The target is the crossover junction endodeoxyribonuclease RusA from Pasteurellaceae: MVELILPYPPSVNDYWRWVSKTRRVVCKRGKDYQWATFLATRNKPKFGGQVEIECDVYFPDNRDRDLDNLGKCILDSLVYSKVIVDDSRKYVKKLTFEDKGNQKGGAVIVRIKERLNVN

The starting design is a helical minibinder of 94 residues: MSSMEREALRAGEGIAERQARAREEVMQYIDEGKVPSKELFEELRRLVREIKENMKRYGGLNPDIAEGIRANMDFVGAVMAIATRTDRDVRAAQ

The two are predicted to dock like this:
Amino acid sequence: MVELILPYPPSVNDYWRWVSKTRRVVCKRGKDYQWATFLATRNKPKFGGQVEIECDVYFPDNRDRDLDNLGKCILDSLVYSKVIVDDSRKYVKKLTFEDKGNQKGGAVIVRIKERLNVN
Amino acid sequence: MSSMEREALRAGEGIAERQARAREEVMQYIDEGKVPSKELFEELRRLVREIKENMKRYGGLNPDIAEGIRANMDFVGAVMAIATRTDRDVRAAQ
């Protein structure tokens, strides 16, 4: 199992920008988040198979925020950093988010464990 | 890459290593249900000061270096946030 502390991610709209109807690119804020995740994980185990992921979310403020948008940015940064192979259902078999309340600045604890093959 | 740019990257890597150790300590405090040590908070505050000095010294070199320094600040901020909340939560449960 791997445990990470990551910054609170940028919003989907700050992470990506659409450049056409079918293509988006990672904005500077998204690239910074990808780089931050790479630095946090370069000396940690990488997962080549199926995983289960649990996130504890410390929100930076009281605003109503979408947990699914949070997950999009976190999972993308884990794929970019090669911590996990991909964020599709082929590889991520469980994804949970727990609201840990507010804390100035925000943060996310990400726990990743391998899902062992069982015949 | 210039000599100053290499210096900035080395300084950033040193800070990243120190805050990685601080992250491991915070996770241990969470797992054990213990109040984080005074020494941990002192180290986190030192990291914040050093990152601010790195921004002053290197932040004007190029945008990628400035972004790397900001990433280090974001990480220290996240570790500080969790340590502070853990301190509050553990004390409230005692």

The site joins a hydrophobic patch on the target's strands (I5, Y58, A107, I109) to P7, a helix bearing D32, W35, A36 and A40, and a loop around Q103. The binder's first helix meets the strands, while its third spans the site. All complexes here are modeled, and every binding outcome is a prediction from those models, not a measurement. Each variant is made from, and compared with, the best design so far, called the incumbent.

A81L, in the third helix, is predicted to bind far worse. Binder A81 rests against target Q103, and with leucine the model finds no reliable placement for the binder. The space beside this loop probably suits only a small side chain.

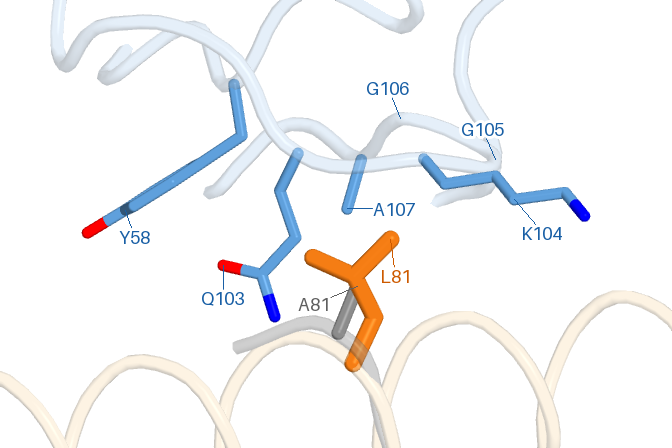
A81L near target Q103, K104 and G106, with the old side chain gray, the new one orange and target residues blue. Here and below, any dashes link polar atoms that lie close in one sampled model; the text goes by what most predictions agree on, which may be fewer bonds.

E24Y with R85D is computed to be strongly unfavorable. Binder E24, in the first helix, has no stable partner, whereas R85, in the third, lies against target Y58 and Q103 and hydrogen-bonds to the backbone of K100 and N102. Losing the arginine is the likelier reason the complex becomes uncertain, though the replacements are not separated.

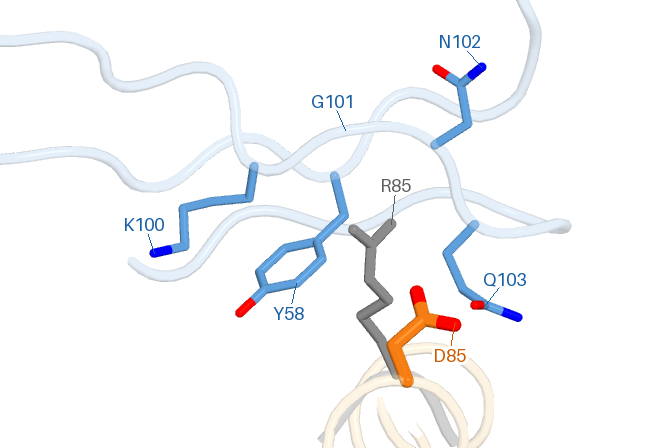
R85D, overlaid on the incumbent's pose, with target Y58 and K100 to Q103.

A78E makes the design much less likely to bind, by the model. Binder A78, in the third helix, grazes target I5, L6, P7, G106 and A107. Glutamate would bring bulk and an unpaired charge into this nonpolar recess, which may explain why no clear binding mode emerges.

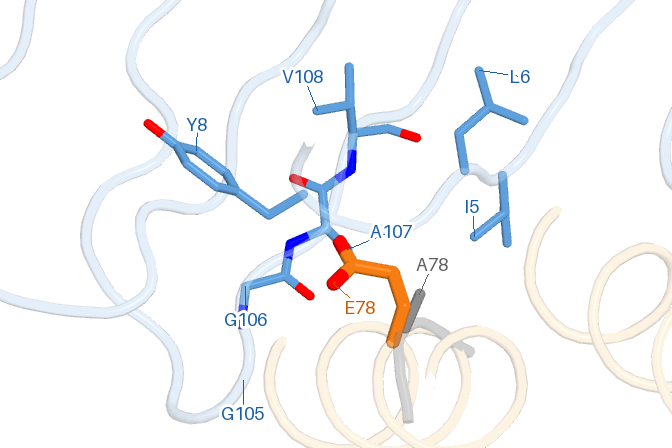
A78E, overlaid on the incumbent's pose, among target I5, L6, G106 and A107.

R85E is predicted to be very harmful, and the binder no longer settles on the site. Arginine can donate hydrogen bonds to backbone carbonyls such as those of target K100 and N102. A carboxylate cannot, and would presumably repel those oxygens.

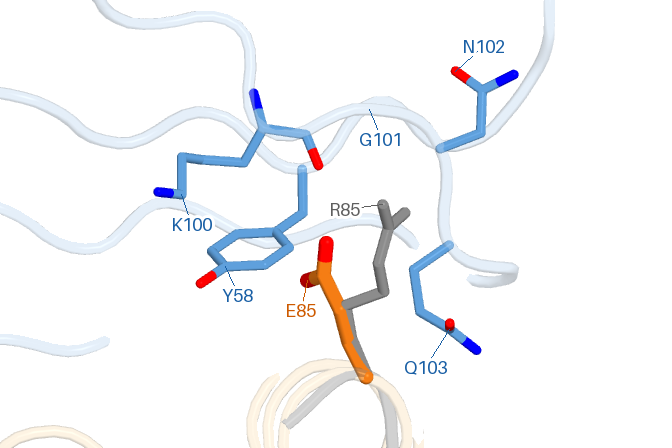
R85E, overlaid on the incumbent's pose, beside target Y58, K100 and N102.

R85N is predicted to bind more weakly, a milder loss than with glutamate. Asparagine keeps the packing against target Y58 and Q103 but gives up the backbone hydrogen bonds. Its amide is a donor, yet it seems too short to reach the loop's carbonyls.

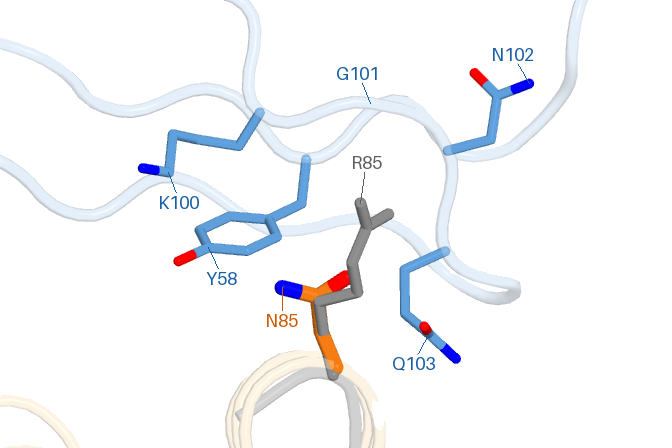
R85N with target Y58, K100, N102 and Q103.

E13N, in the first helix, is computed to be highly unfavorable. Binder E13 has no persistent contact with the target in the starting complex, yet the variant cannot be placed with confidence. The contacts do not explain this result.

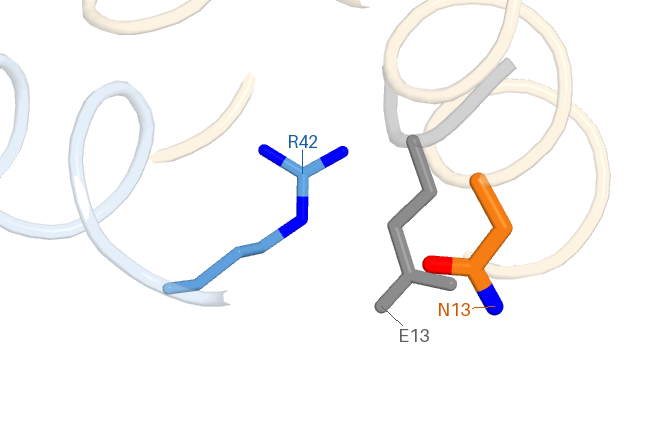
E13N and target R42.

Together, E67W and I82F are predicted to bind much worse. In the third helix, binder E67 sits near the like charge of target D32, and I82 nestles among target I5, Y58, A107 and I109. A rigid ring may overfill the place that isoleucine occupies, but with no dependable complex to inspect, either replacement could be responsible.

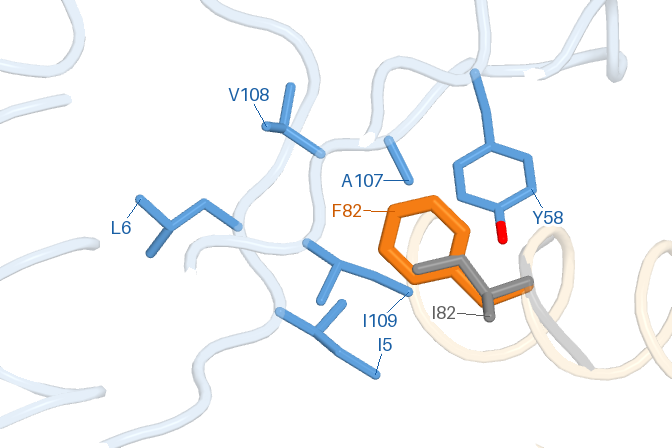
I82F, overlaid on the incumbent's pose, among target I5, Y58, A107 and I109.

R85Y is predicted to be harmless but no improvement, so the incumbent stays. Tyrosine preserves the packing with target Y58 and Q103, and both touches K100 and bonds to its backbone. Binder R88 picks up hydrogen bonds to target N102 and Q103, while binder V79 replaces V26 against target I5. Reach and a donor group appear to matter more at position 85 than positive charge.

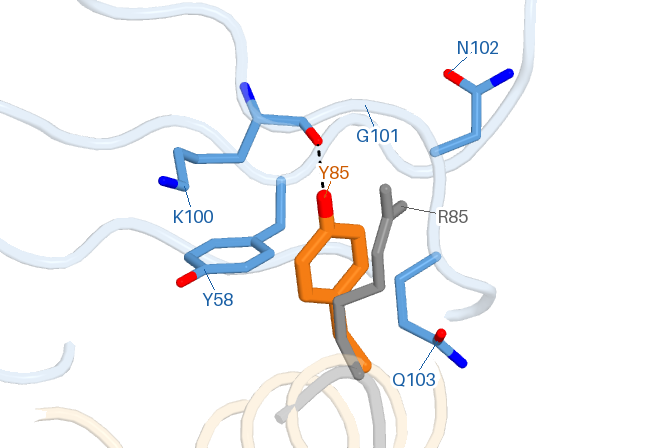
R85Y beside target Y58 and K100 to Q103.

With F75E, binding is far less likely, by the model. Binder F75, in the third helix, covers target P7, A36 and A40, and the glutamate variant has no well-defined position on the target. Those small nonpolar residues suit an aromatic ring and probably cannot compensate a carboxylate for shedding its water.

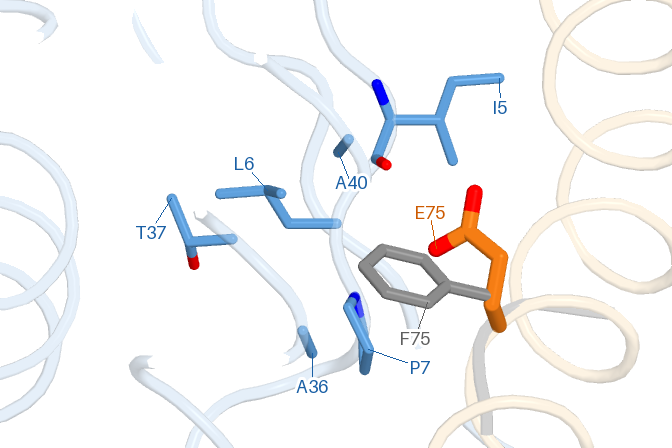
F75E, overlaid on the incumbent's pose, with target P7, A36 and A40.

The pair R70H and A78I is predicted to be severely harmful, leaving the arrangement of the complex in doubt. Binder R70, in the third helix, has no consistent partner at this stage, while A78 faces the recess by target P7 and A107. Crowding by the branched isoleucine is plausible, but the histidine may contribute.

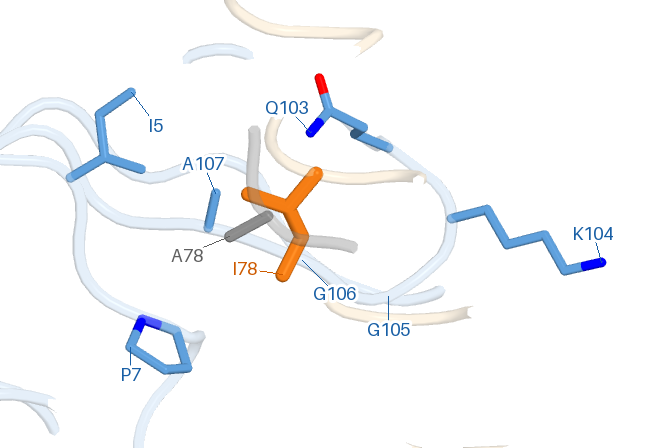
A78I near target I5, P7, G106 and A107.

R23Y with T84L is predicted to bind much more weakly. Binder R23 leans on target I5 from the first helix, and T84 on target Q103 from the third. Both replacements change shape and reduce polarity, but the variant yields no trustworthy complex to show which matters.

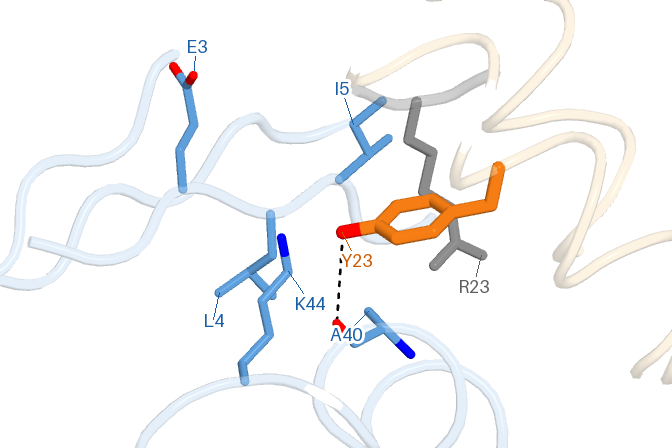
R23Y with target E3, I5, A40 and K44.

Combining A78I with T84Q is computed to be very unfavorable, and again the binder finds no definite seat. Glutamine lengthens the side chain that meets target Q103, while isoleucine enlarges the one facing the recess. Although A78I is never tested alone, every variant with a larger residue at 78 fares badly, suggesting that room there is scarce.

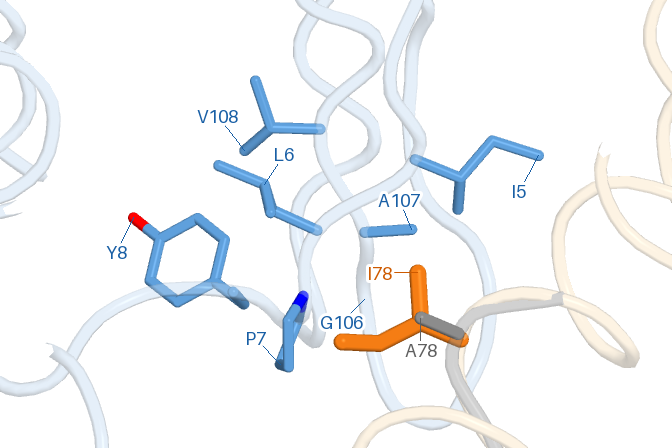
A78I, overlaid on the incumbent's pose, among target I5, L6, P7 and A107.

E67R is predicted to bind better and becomes the incumbent. Where glutamate set a negative charge beside target D32, arginine forms a salt bridge with it and lies against target W35. Relieved repulsion and added packing apparently outweigh the loss of the hydrogen bond from binder R85 to target K100.

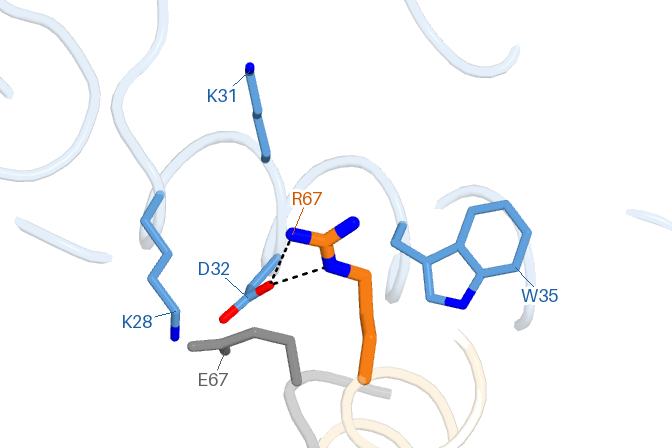
E67R with target K28, K31, D32 and W35.

R67K is computed to be neutral, and arginine is kept. Lysine still rests on target W35 but makes no salt bridge with D32, which suggests that the bridge itself is dispensable.

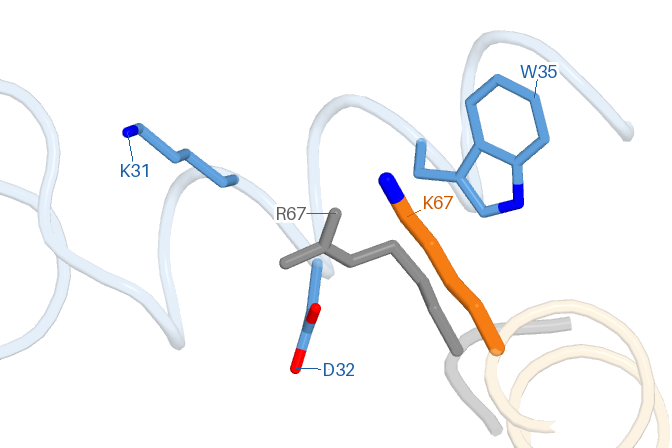
R67K beside target K31, D32 and W35.

R67T is predicted to bind about as well as the incumbent, which stays. Threonine also touches target W35 without bridging to D32. Elsewhere, binder E24 pairs with target K44, R85 regains its bond to target K100, and A78 loses contact with target A107. Arginine, lysine and threonine all meet W35 and carry no negative charge, the probable basis of their advantage over glutamate.

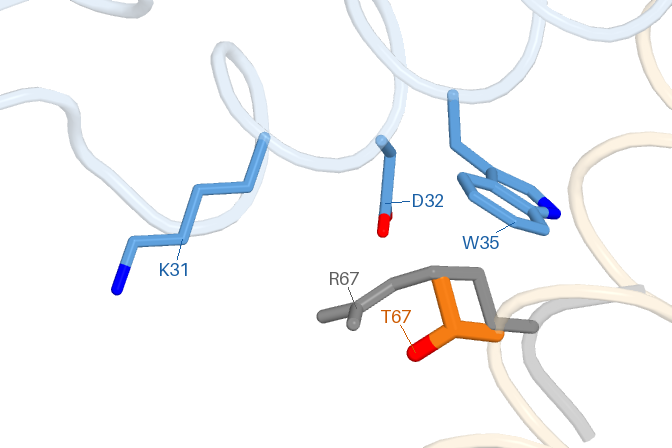
R67T beside target K31, D32 and W35.

R85H leaves predicted binding essentially unchanged and is not carried forward. Histidine holds on to target Y58 and Q103, loses G101, and bonds to the backbone of K100 instead of N102, while binder R88 adds a hydrogen bond to target Q103. Like tyrosine, and unlike asparagine, it maintains a link to the loop's backbone.

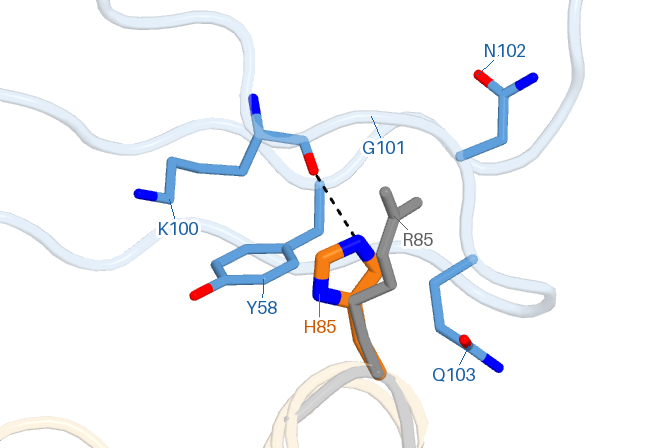
R85H with target Y58 and K100 to Q103.

R70K with D74I is predicted to be helpful, and this variant is the new incumbent. Binder R70 by now forms a salt bridge with target D32, near the like charge of K28; lysine does the same and also packs against D32. One turn along the helix, binder D74 touches only target P7, whereas isoleucine reaches P7, D32 and A36. Exchanging an acid for a hydrophobic group should suit a nonpolar patch bordered by D32, though this pair alone cannot assign the credit. Farther off, binder R23, E24 and R85 gain polar contacts with target A40, K44 and K100, respectively, and A78 parts from target A107.

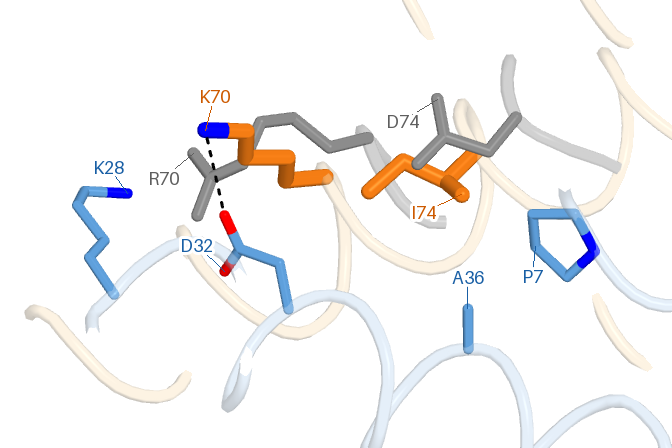
R70K and D74I with target P7, K28, D32 and A36.

K70R is predicted to bind more tightly and is adopted. The restored arginine makes the same contacts as lysine around target D32 and K28, so local packing does not explain the gain. The additions lie in the first helix, where binder E17 forms a salt bridge with target R42, A20 rests against that residue and R23 bonds to its backbone. Binder R88 loses a hydrogen bond to target N102. A small shift of the whole binder may be responsible. With position 70 restored, D74I is isolated as the source of the advantage over E67R alone.

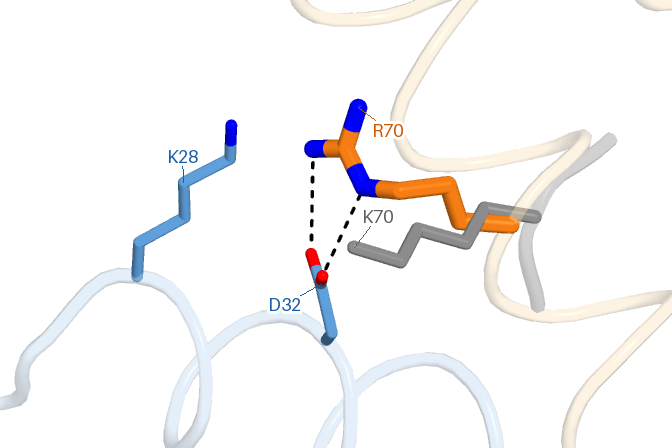
K70R with target K28 and D32.

The best design overall carries E67R and D74I, has a confidently modeled interface, and is predicted to bind far better than the start: MSSMEREALRAGEGIAERQARAREEVMQYIDEGKVPSKELFEELRRLVREIKENMKRYGGLNPDIARGIRANMIFVGAVMAIATRTDRDVRAAQ

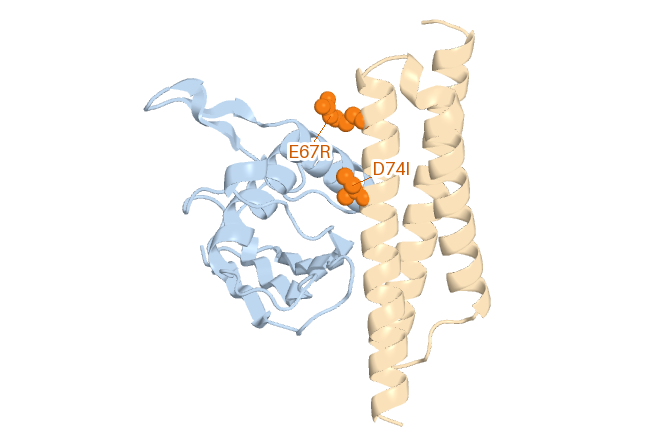
The final complex, with the target pale blue, the binder pale orange, and the side chains from E67R and D74I as orange spheres.

Against this target, the predictions favor a third helix with a nonpolar center. Binder I74 and F75 cover target P7 and the helical face of A36, L39 and A40, while I82 fills the patch formed by target I5, Y58, A107 and I109. Between them, binder positions 78 and 81 do best as alanine. The first helix supports this core, with R23, V26 and M27 on target I5, and the acidic E13, E17 and E24 paired with target R42 or K44.

At the edges, the predictions favor a binder residue at 67 that touches target W35 without repelling D32, as arginine, lysine and threonine do, and arginine over lysine at 70. Position 85 calls for a side chain that both packs against target Y58 and hydrogen-bonds to the loop's backbone, whether arginine, tyrosine or histidine. They disfavor acids at binder positions 67, 74, 75, 78 and 85, added bulk at 78 and 81, and asparagine at 13 or 85.